Mutating a nanobody against a Streptomyces FHA domain-containing protein

The starting design is a nanobody modelled against the strands and adjoining loops of an FHA domain-containing protein from Streptomyces. The target sequence may represent a single domain of that protein.

Starting design: QLQLVESGGGLVQAGGSLRLSCTASGSTLFMGWFRQGPGKEREFVAYILVIVGLIYYADSVKGRFTISRDNAKNTLYLQMNSLKSEDTAVYYCAAAGGLGSSALVWGKGTRVTVSS

Target: MPERAVGVETPYAGRASFHRCVYGPYLIAMNTTDDRRYTLTTKGFGASTNLVNGARVGANARLRVEPGTIVVLRGR

Computed backbone of the complex, before any changes:
């Protein structure tokens, strides 16, 4: 069973605008805002593939997570 | 374009139960439920990462709500038990990752009112 998600703020204990969760080889990031950009780093997670678009992502990458978007990475 | 249709909202007494449904017009990697109470910002309720069945719940609903999915119908469910007045909100289905798009797509919402 997956662990509780970890985000920039305590996930949904009040107001939460950016959600980040690692489960097994997957990293999930979600930006639910209309107007705020967040940065997702992959340090500590490793090299991965973006499952939405197939792009390769480096082990120490910084990704912008635009308002209203998600990132789903599979590690290897 | 991916479309989402929610249903199942209504008026229910505290302690009661409701089941929400959300049907997606196509395949997705992510589906989830969010809600917006009166005068509040939208907040996360529960989601599923479809490919592996990974499920997360907000602390406020853990143990009372159960998310599930019928993969054949692209339909997401939210079983809500032991409802409290603070669960009163418009509940939105959200999905993403269909057709190579990272954008979250939102349903129009279904209203849940929990009376005391």
């Amino acid at each position: 069973m997956p662990e509780r998600a970890v985000g920039v703020e305590t996930p949904y204990a009040g107001r939460a605008s950016f959600h980040r969760c690692v489960y097994g080889p997957y990293l999930i990031a979600m930006n639910t805002t209309d107007d705020r950009r967040y940065t997702l780093t992959t340090k500590g997670f490793g090299a991965s593939t973006n499952l939405v678009n197939g792009a390769r992502v480096g082990a120490n990458a910084r990704l912008r997570v635009e308002p209203g978007t998600i990132v789903v990475l599979r590690g290897r | 374009q991916l479309q989402l249709v929610e249903s199942g909202g209504g008026l229910v007494q505290a302690g009661g139960s409701l089941r929400l449904s959300c049907t997606a017009s196509g395949s997705t990697l992510f589906m989830g439920w969010f809600r917006q109470g009166p005068g509040k910002e939208r907040e996360f309720v529960a989601y599923i990462l479809v490919i592996v069945g990974l499920i997360y719940y907000a602390d406020s609903v853990k143990g009372r709500f159960t998310i599930s999915r019928d993969n054949a119908k692209n339909t997401l469910y939210l079983q809500m038990n032991s409802l409290k007045s603070e669960d009163t909100a418009v509940y939105y289905c959200a999905a993403a990752g269909g057709l190579g798009s990272s954008a979250l797509v939102w349903g129009k919402g279904t209203r849940v009112t929990v009376s005391s």

All structures and effects described here come from computational prediction, and none is measured. Residues are numbered sequentially along each chain, without an antibody numbering scheme.

Much of the interface is hydrophobic. Binder Phe30, Phe34, Leu49 and Ala96 cover a patch formed by target Tyr26, Ile28, Met30, Thr32, Ile70 and Val72, while binder Leu29 rests on target Leu51 and Val52. Binder Ser102 and Leu104 form main-chain hydrogen bonds with the target strand at Ile70 and Gly68, respectively. Elsewhere, binder Tyr47 hydrogen-bonds to target His19, and binder Glu41 and Asp59 form salt bridges with target Arg15 and Arg4.

Each round mutates the running best, which is initially the starting design.

1. A96I is predicted to weaken binding. Binder Ala96 sits against target Ile70, and with isoleucine in its place the nanobody cannot be positioned with confidence. The space probably suits a methyl group better than a branched side chain, however hydrophobic. The starting design remains the running best.

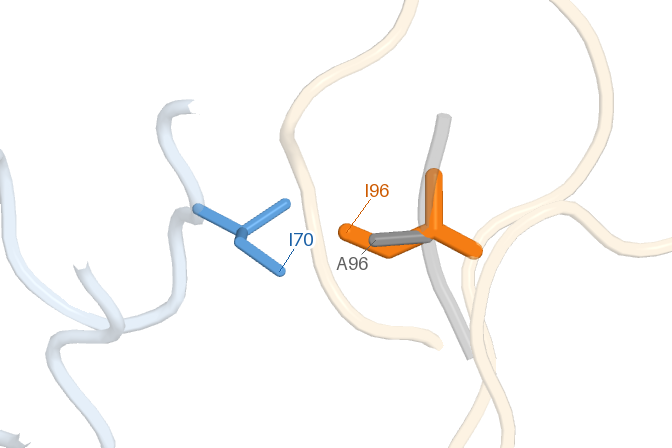
A96I is shown beside target Ile70, with the old side chain in gray, the new one in orange and the target in blue. In every panel, a dashed line is a polar contact in that particular model; only those that persist from model to model count as bonds in the text.

2. The L29F+Y47R+Y56I variant is predicted to bind more weakly and is set aside. It enlarges the leucine lying on target Leu51 and Val52, puts a positive charge in place of the hydrogen-bond partner of target His19, and removes a ring that covers target Pro2 through Ala5 and Cys21. No reliable complex emerges, and any of these changes could be responsible.

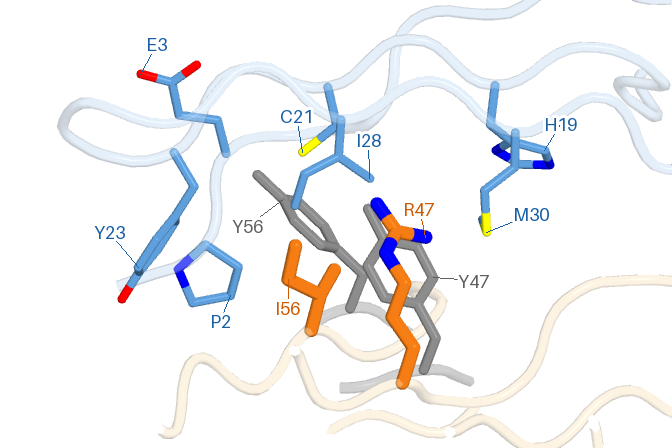
Y56I and Y47R are shown with target residues including Pro2, His19 and Cys21.

3. L49Y+G97V is predicted to diminish binding. Binder Leu49 nestles among target Tyr26, Ile28 and Val72, while binder Gly97 grazes target Val52. Both mutations add bulk, so crowding is plausible, although the variant's placement is too uncertain to show it. Neither is kept.

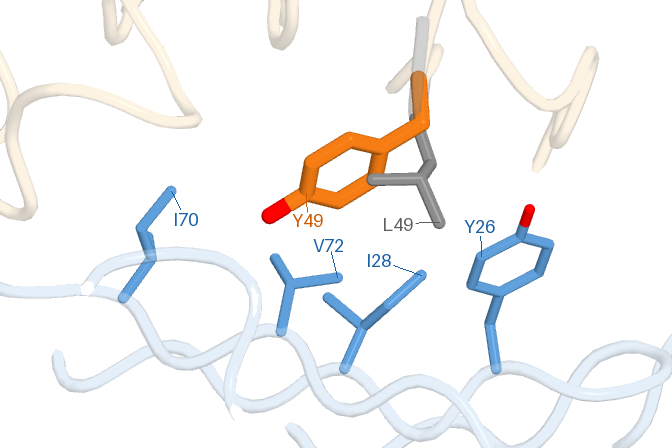
L49Y is shown among target Tyr26, Ile28, Ile70 and Val72.

4. Y56Q+S102P is predicted to strengthen binding, and the variant becomes the running best. Binder Gln56 keeps the contact with target Cys21 but gives up those with Pro2 through Ala5. Binder Pro102 preserves the main-chain hydrogen bond to target Ile70 and adds packing against target Val52 and Thr69. Proline can still accept a hydrogen bond through its carbonyl, and its ring may steady the loop, but this round does not separate the two mutations.

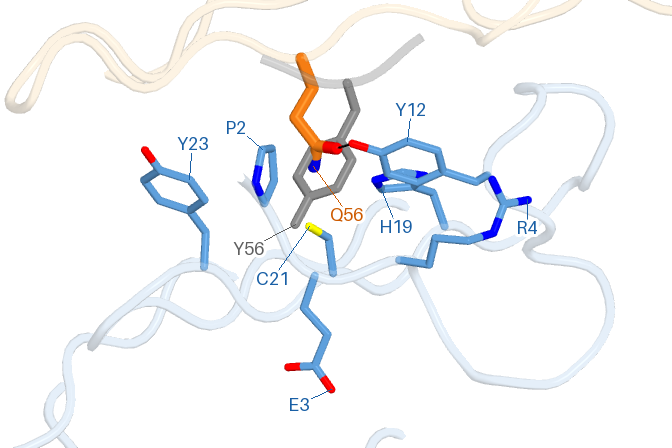
Y56Q is shown with target residues including Pro2, Glu3, Arg4 and Cys21.

5. With L54F+I55Y+P102Y, the nanobody is predicted to bind far more weakly, so the running best stands. Binder Leu54 lies against target Tyr23, Pro102 against target Val52 and Thr69, and Ile55 has no consistent partner. The aromatic replacements may be too bulky together, but there is no dependable structure in which to locate the problem.

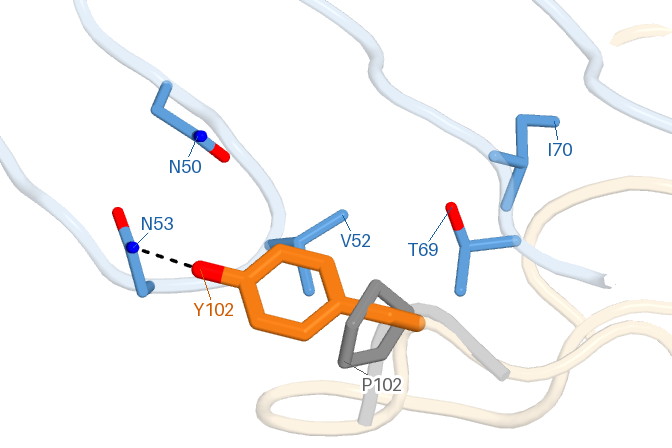
P102Y is shown with target residues including Val52, Thr69 and Ile70.

6. F30Y+I51L+S101A is predicted to weaken binding sharply and is discarded. Binder Phe30 presses on target Met30 and Ile70, whereas Ile51 and Ser101 only brush target Leu51 and Val52. Burying a tyrosine hydroxyl on a nonpolar patch could be costly. That remains a guess, since the mutations arrive together and the variant has no clear binding mode.

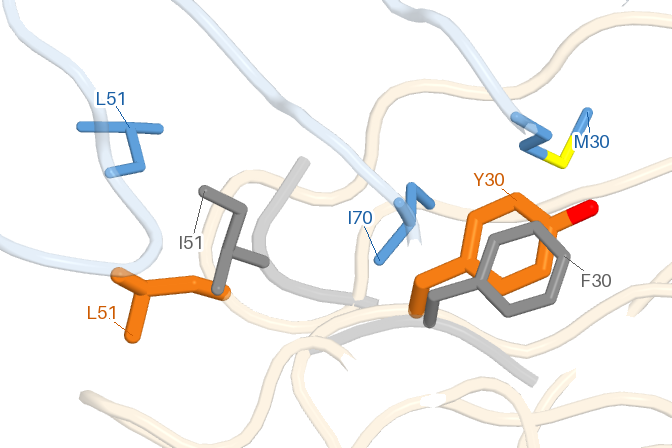
F30Y and I51L are shown with target Met30, Leu51 and Ile70.

7. A103R is predicted to boost binding and joins Y56Q+S102P in the running best. Binder Ala103 makes only glancing contact with target Gly68 and Thr69, and arginine extends this light touch to Pro67. Binder Trp106 also comes to rest on target Thr32. No salt bridge appears for the arginine, so the benefit may come indirectly, from an adjustment of the loop.

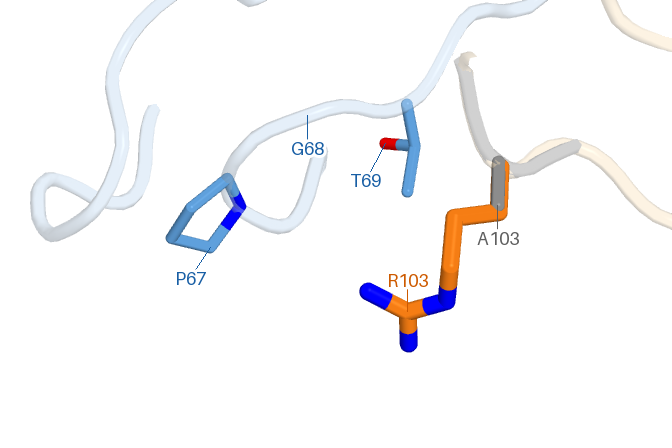
A103R is shown beside target Pro67, Gly68 and Thr69.

8. The single mutation P102T is predicted to diminish binding, and proline stays. Threonine retains the main-chain bond to target Ile70 and the packing on target Val52, but loses the contact with Thr69. The loss may matter, or a β-branched side chain may suit this part of the loop less well.

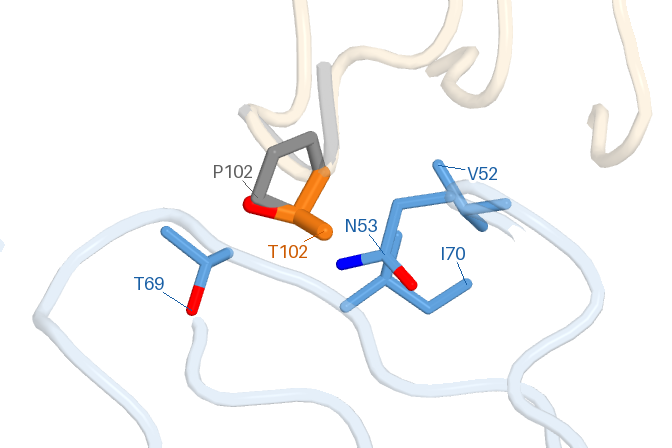
P102T is shown with target Val52, Asn53, Thr69 and Ile70.

9. I51L+S101G gives a variant that is predicted to bind more weakly and is not carried forward. Binder residue 51 loses its faint contact with target Leu51, while Gly101 skims target Val52 much as serine does. Such small differences in contact do not explain the result.

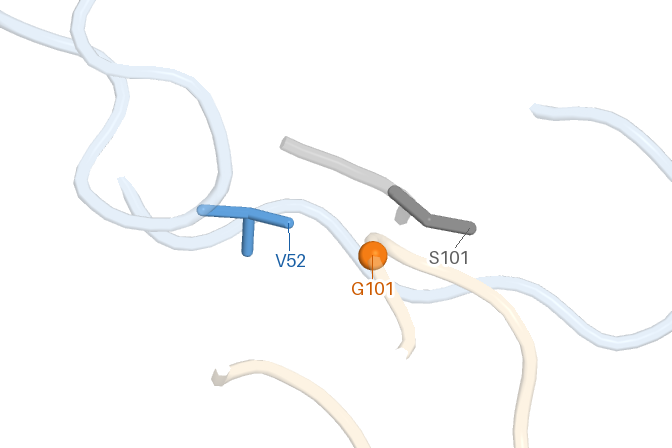
S101G is shown beside target Val52.

10. L29W+S101I+L104H is predicted to diminish binding greatly, leaving the running best in place. Binder Leu29 fits against target Leu51, Val52 and Val72, Ser101 lightly meets target Val52, and Leu104 lies along target Gly68 and Ile70. The variant cannot be placed reliably. An oversized tryptophan or a polar histidine on this hydrophobic surface could be the cause, though the isoleucine cannot be excluded.

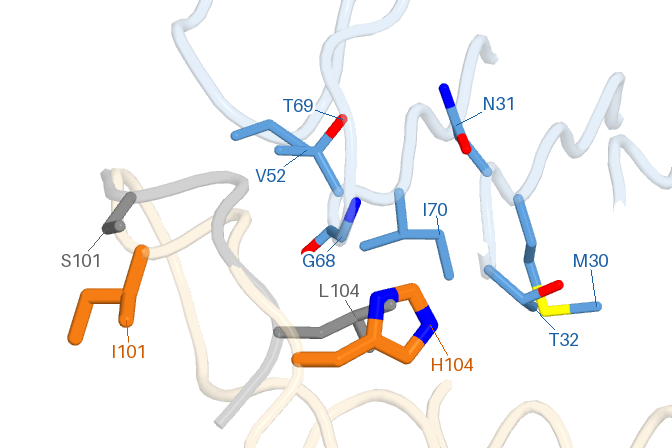
L104H and S101I are shown with target residues including Val52, Gly68 and Ile70.

11. Q56G+L104I is predicted to leave binding about the same and is not adopted. Glycine gives up the contact with target Cys21. Binder Ile104 keeps the main-chain bond to target Gly68 and trades packing on Ile70 for Met30 and Thr69. Meanwhile, binder Phe34 reaches target His19, and binder Tyr47 leaves target Met30. These gains and losses may cancel, or each may matter little.

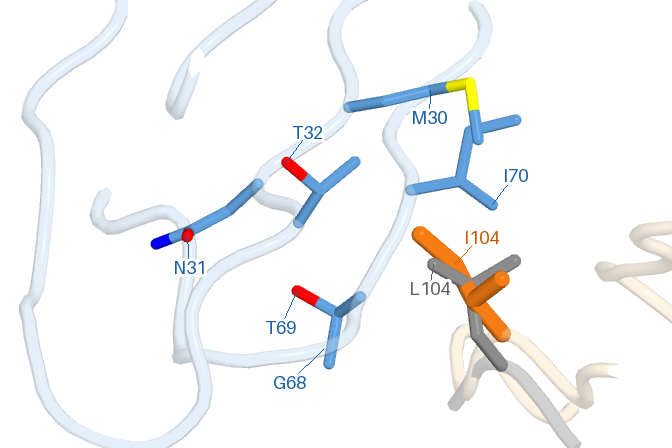
L104I is shown with target residues including Met30, Gly68, Thr69 and Ile70.

12. The L54M+P102S variant is predicted to bind about as tightly as the running best, which is retained. Binder residue 54 stays on target Tyr23 but exchanges Tyr26 for Cys21. Ser102 holds the main-chain bond to target Ile70 without proline's packing. Binder Phe30 gains contact with target Ile28 and binder Tyr47 hydrogen-bonds to target His19, which may compensate. Proline is thus dispensable in at least this combination.

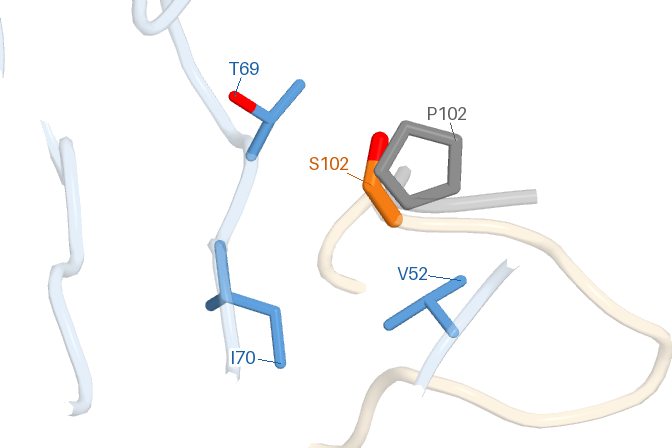
P102S is shown with target Val52, Thr69 and Ile70.

13. R103P is predicted to weaken binding severely, so arginine remains. Binder Arg103 has little contact with target Pro67, Gly68 and Thr69, but it lies between the residues that hydrogen-bond to the target's main chain. Proline restricts backbone angles and lacks an amide hydrogen, so it probably disrupts this pairing. No trustworthy arrangement of the complex is found.

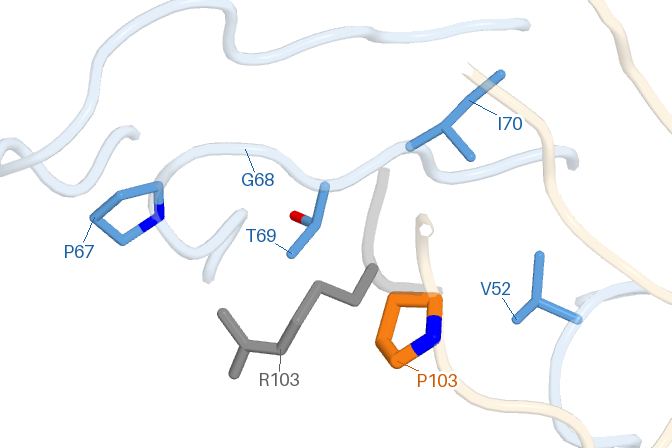
R103P is shown with target Val52 and Pro67 through Ile70.

14. Q56W is predicted to make little difference to binding, and glutamine is kept. Tryptophan maintains the contact with target Cys21 and spreads onto Pro2 and Tyr23. Covering more of this region apparently brings no net benefit.

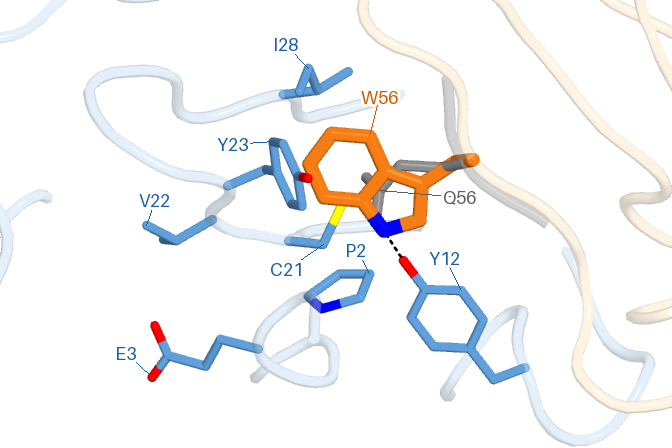
Q56W is shown with target residues including Pro2, Cys21 and Tyr23.

15. With G100I, the nanobody is predicted to bind much more weakly, and the mutation is dropped. Binder Gly100 only skirts target Val52 and Asn53, yet replacing it leaves the binding mode uncertain. The loop may need a conformation that glycine readily adopts, or it may lack room for isoleucine.

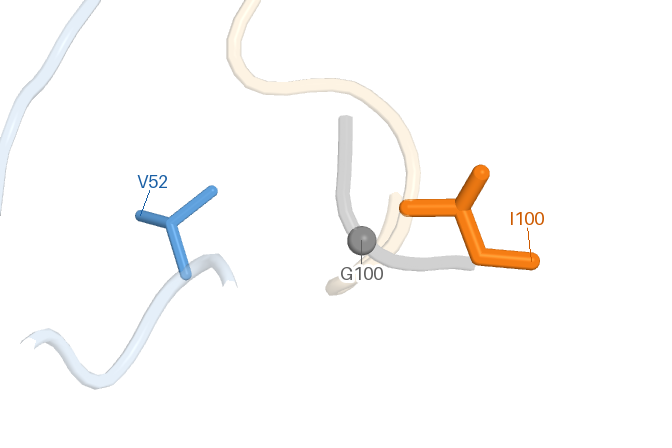
G100I is shown beside target Val52.

16. The L54I+S101D+L104F variant is predicted to bind more tightly and becomes the running best. Binder Ile54 keeps the contacts with target Tyr23 and Tyr26, and Asp101 still just grazes target Val52. Phe104 preserves the main-chain bond to target Gly68 and the packing on Gly68 and Ile70, while its ring also reaches Met30, Thr32 and Thr69. Binder Leu29 loses contact with target Val52. The broader coverage by phenylalanine is a plausible contributor, but no variant isolates it.

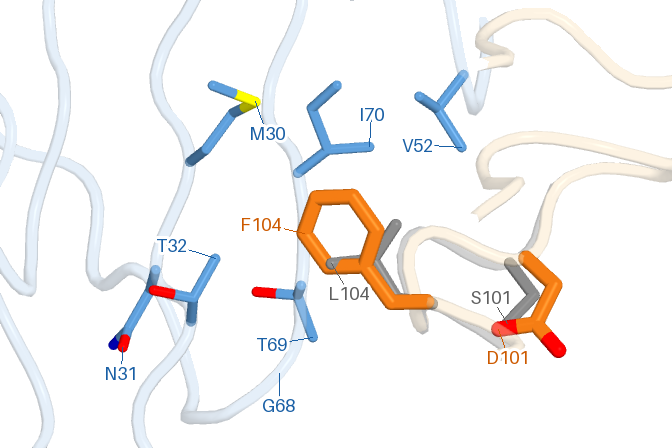
L104F and S101D are shown with target residues including Met30, Thr32, Val52 and Gly68 through Ile70.

17. I54W is predicted to leave binding essentially unchanged, so isoleucine stays. Tryptophan adds target Cys21, Val22 and Ile28 to the existing contacts with Tyr23 and Tyr26, and binder Tyr47 gains packing on target His19 and Ile28. As in round 14, the added contacts alone do not account for the outcome.

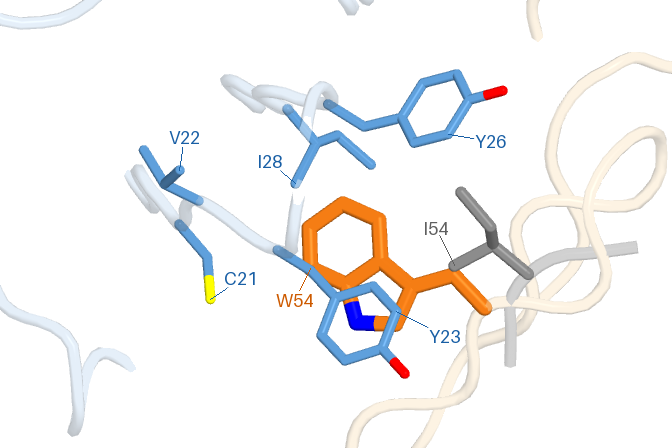
I54W is shown with target Cys21, Val22, Tyr23, Tyr26 and Ile28.

The best design overall comes from round 16 and carries L54I+Y56Q+S101D+S102P+A103R+L104F. Its interface is modelled with confidence, and it is predicted to bind far more tightly than the starting design.

Final design: QLQLVESGGGLVQAGGSLRLSCTASGSTLFMGWFRQGPGKEREFVAYILVIVGIIQYADSVKGRFTISRDNAKNTLYLQMNSLKSEDTAVYYCAAAGGLGDPRFVWGKGTRVTVSS

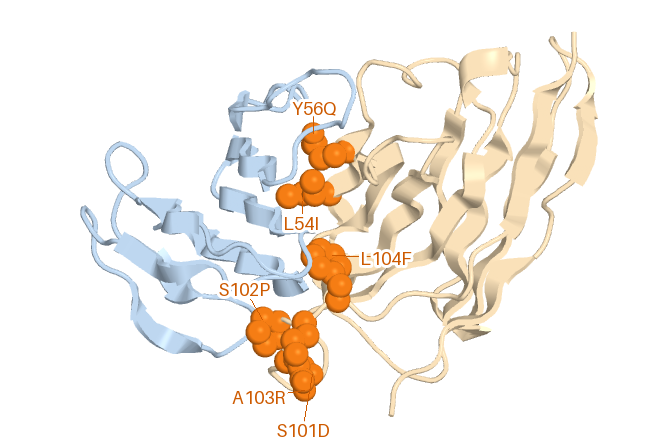
The final complex is shown with the target in pale blue, the binder in pale orange and the side chains that differ from the start as orange spheres.

For this target, the predictions favor hydrophobic coverage of the surface around Ile28, Met30, Ile70 and Val72. Binder Leu29, Phe30, Phe34, Tyr47, Leu49 and Ala96 supply it with aliphatic and aromatic side chains, and Trp106 adds contact at target Thr32. Position 96 appears to need a small residue. Larger or more polar replacements at 29, 30, 47 and 49 also look unfavorable, although they are tested only in combinations.

The predictions also favor a loop that pairs with the target's main chain at Gly68 and Ile70 through binder positions 104 and 102. The preferred loop has glycine at 100, proline at 102, arginine at 103 and a hydrophobic residue at 104, phenylalanine in the best combination. Isoleucine at 100, threonine at 102 and proline at 103 are the clearest choices to avoid there. Binder positions 54 and 56, near target Tyr23, are more tolerant: medium-sized side chains suffice, and tryptophan at either adds contact without a predicted gain in binding.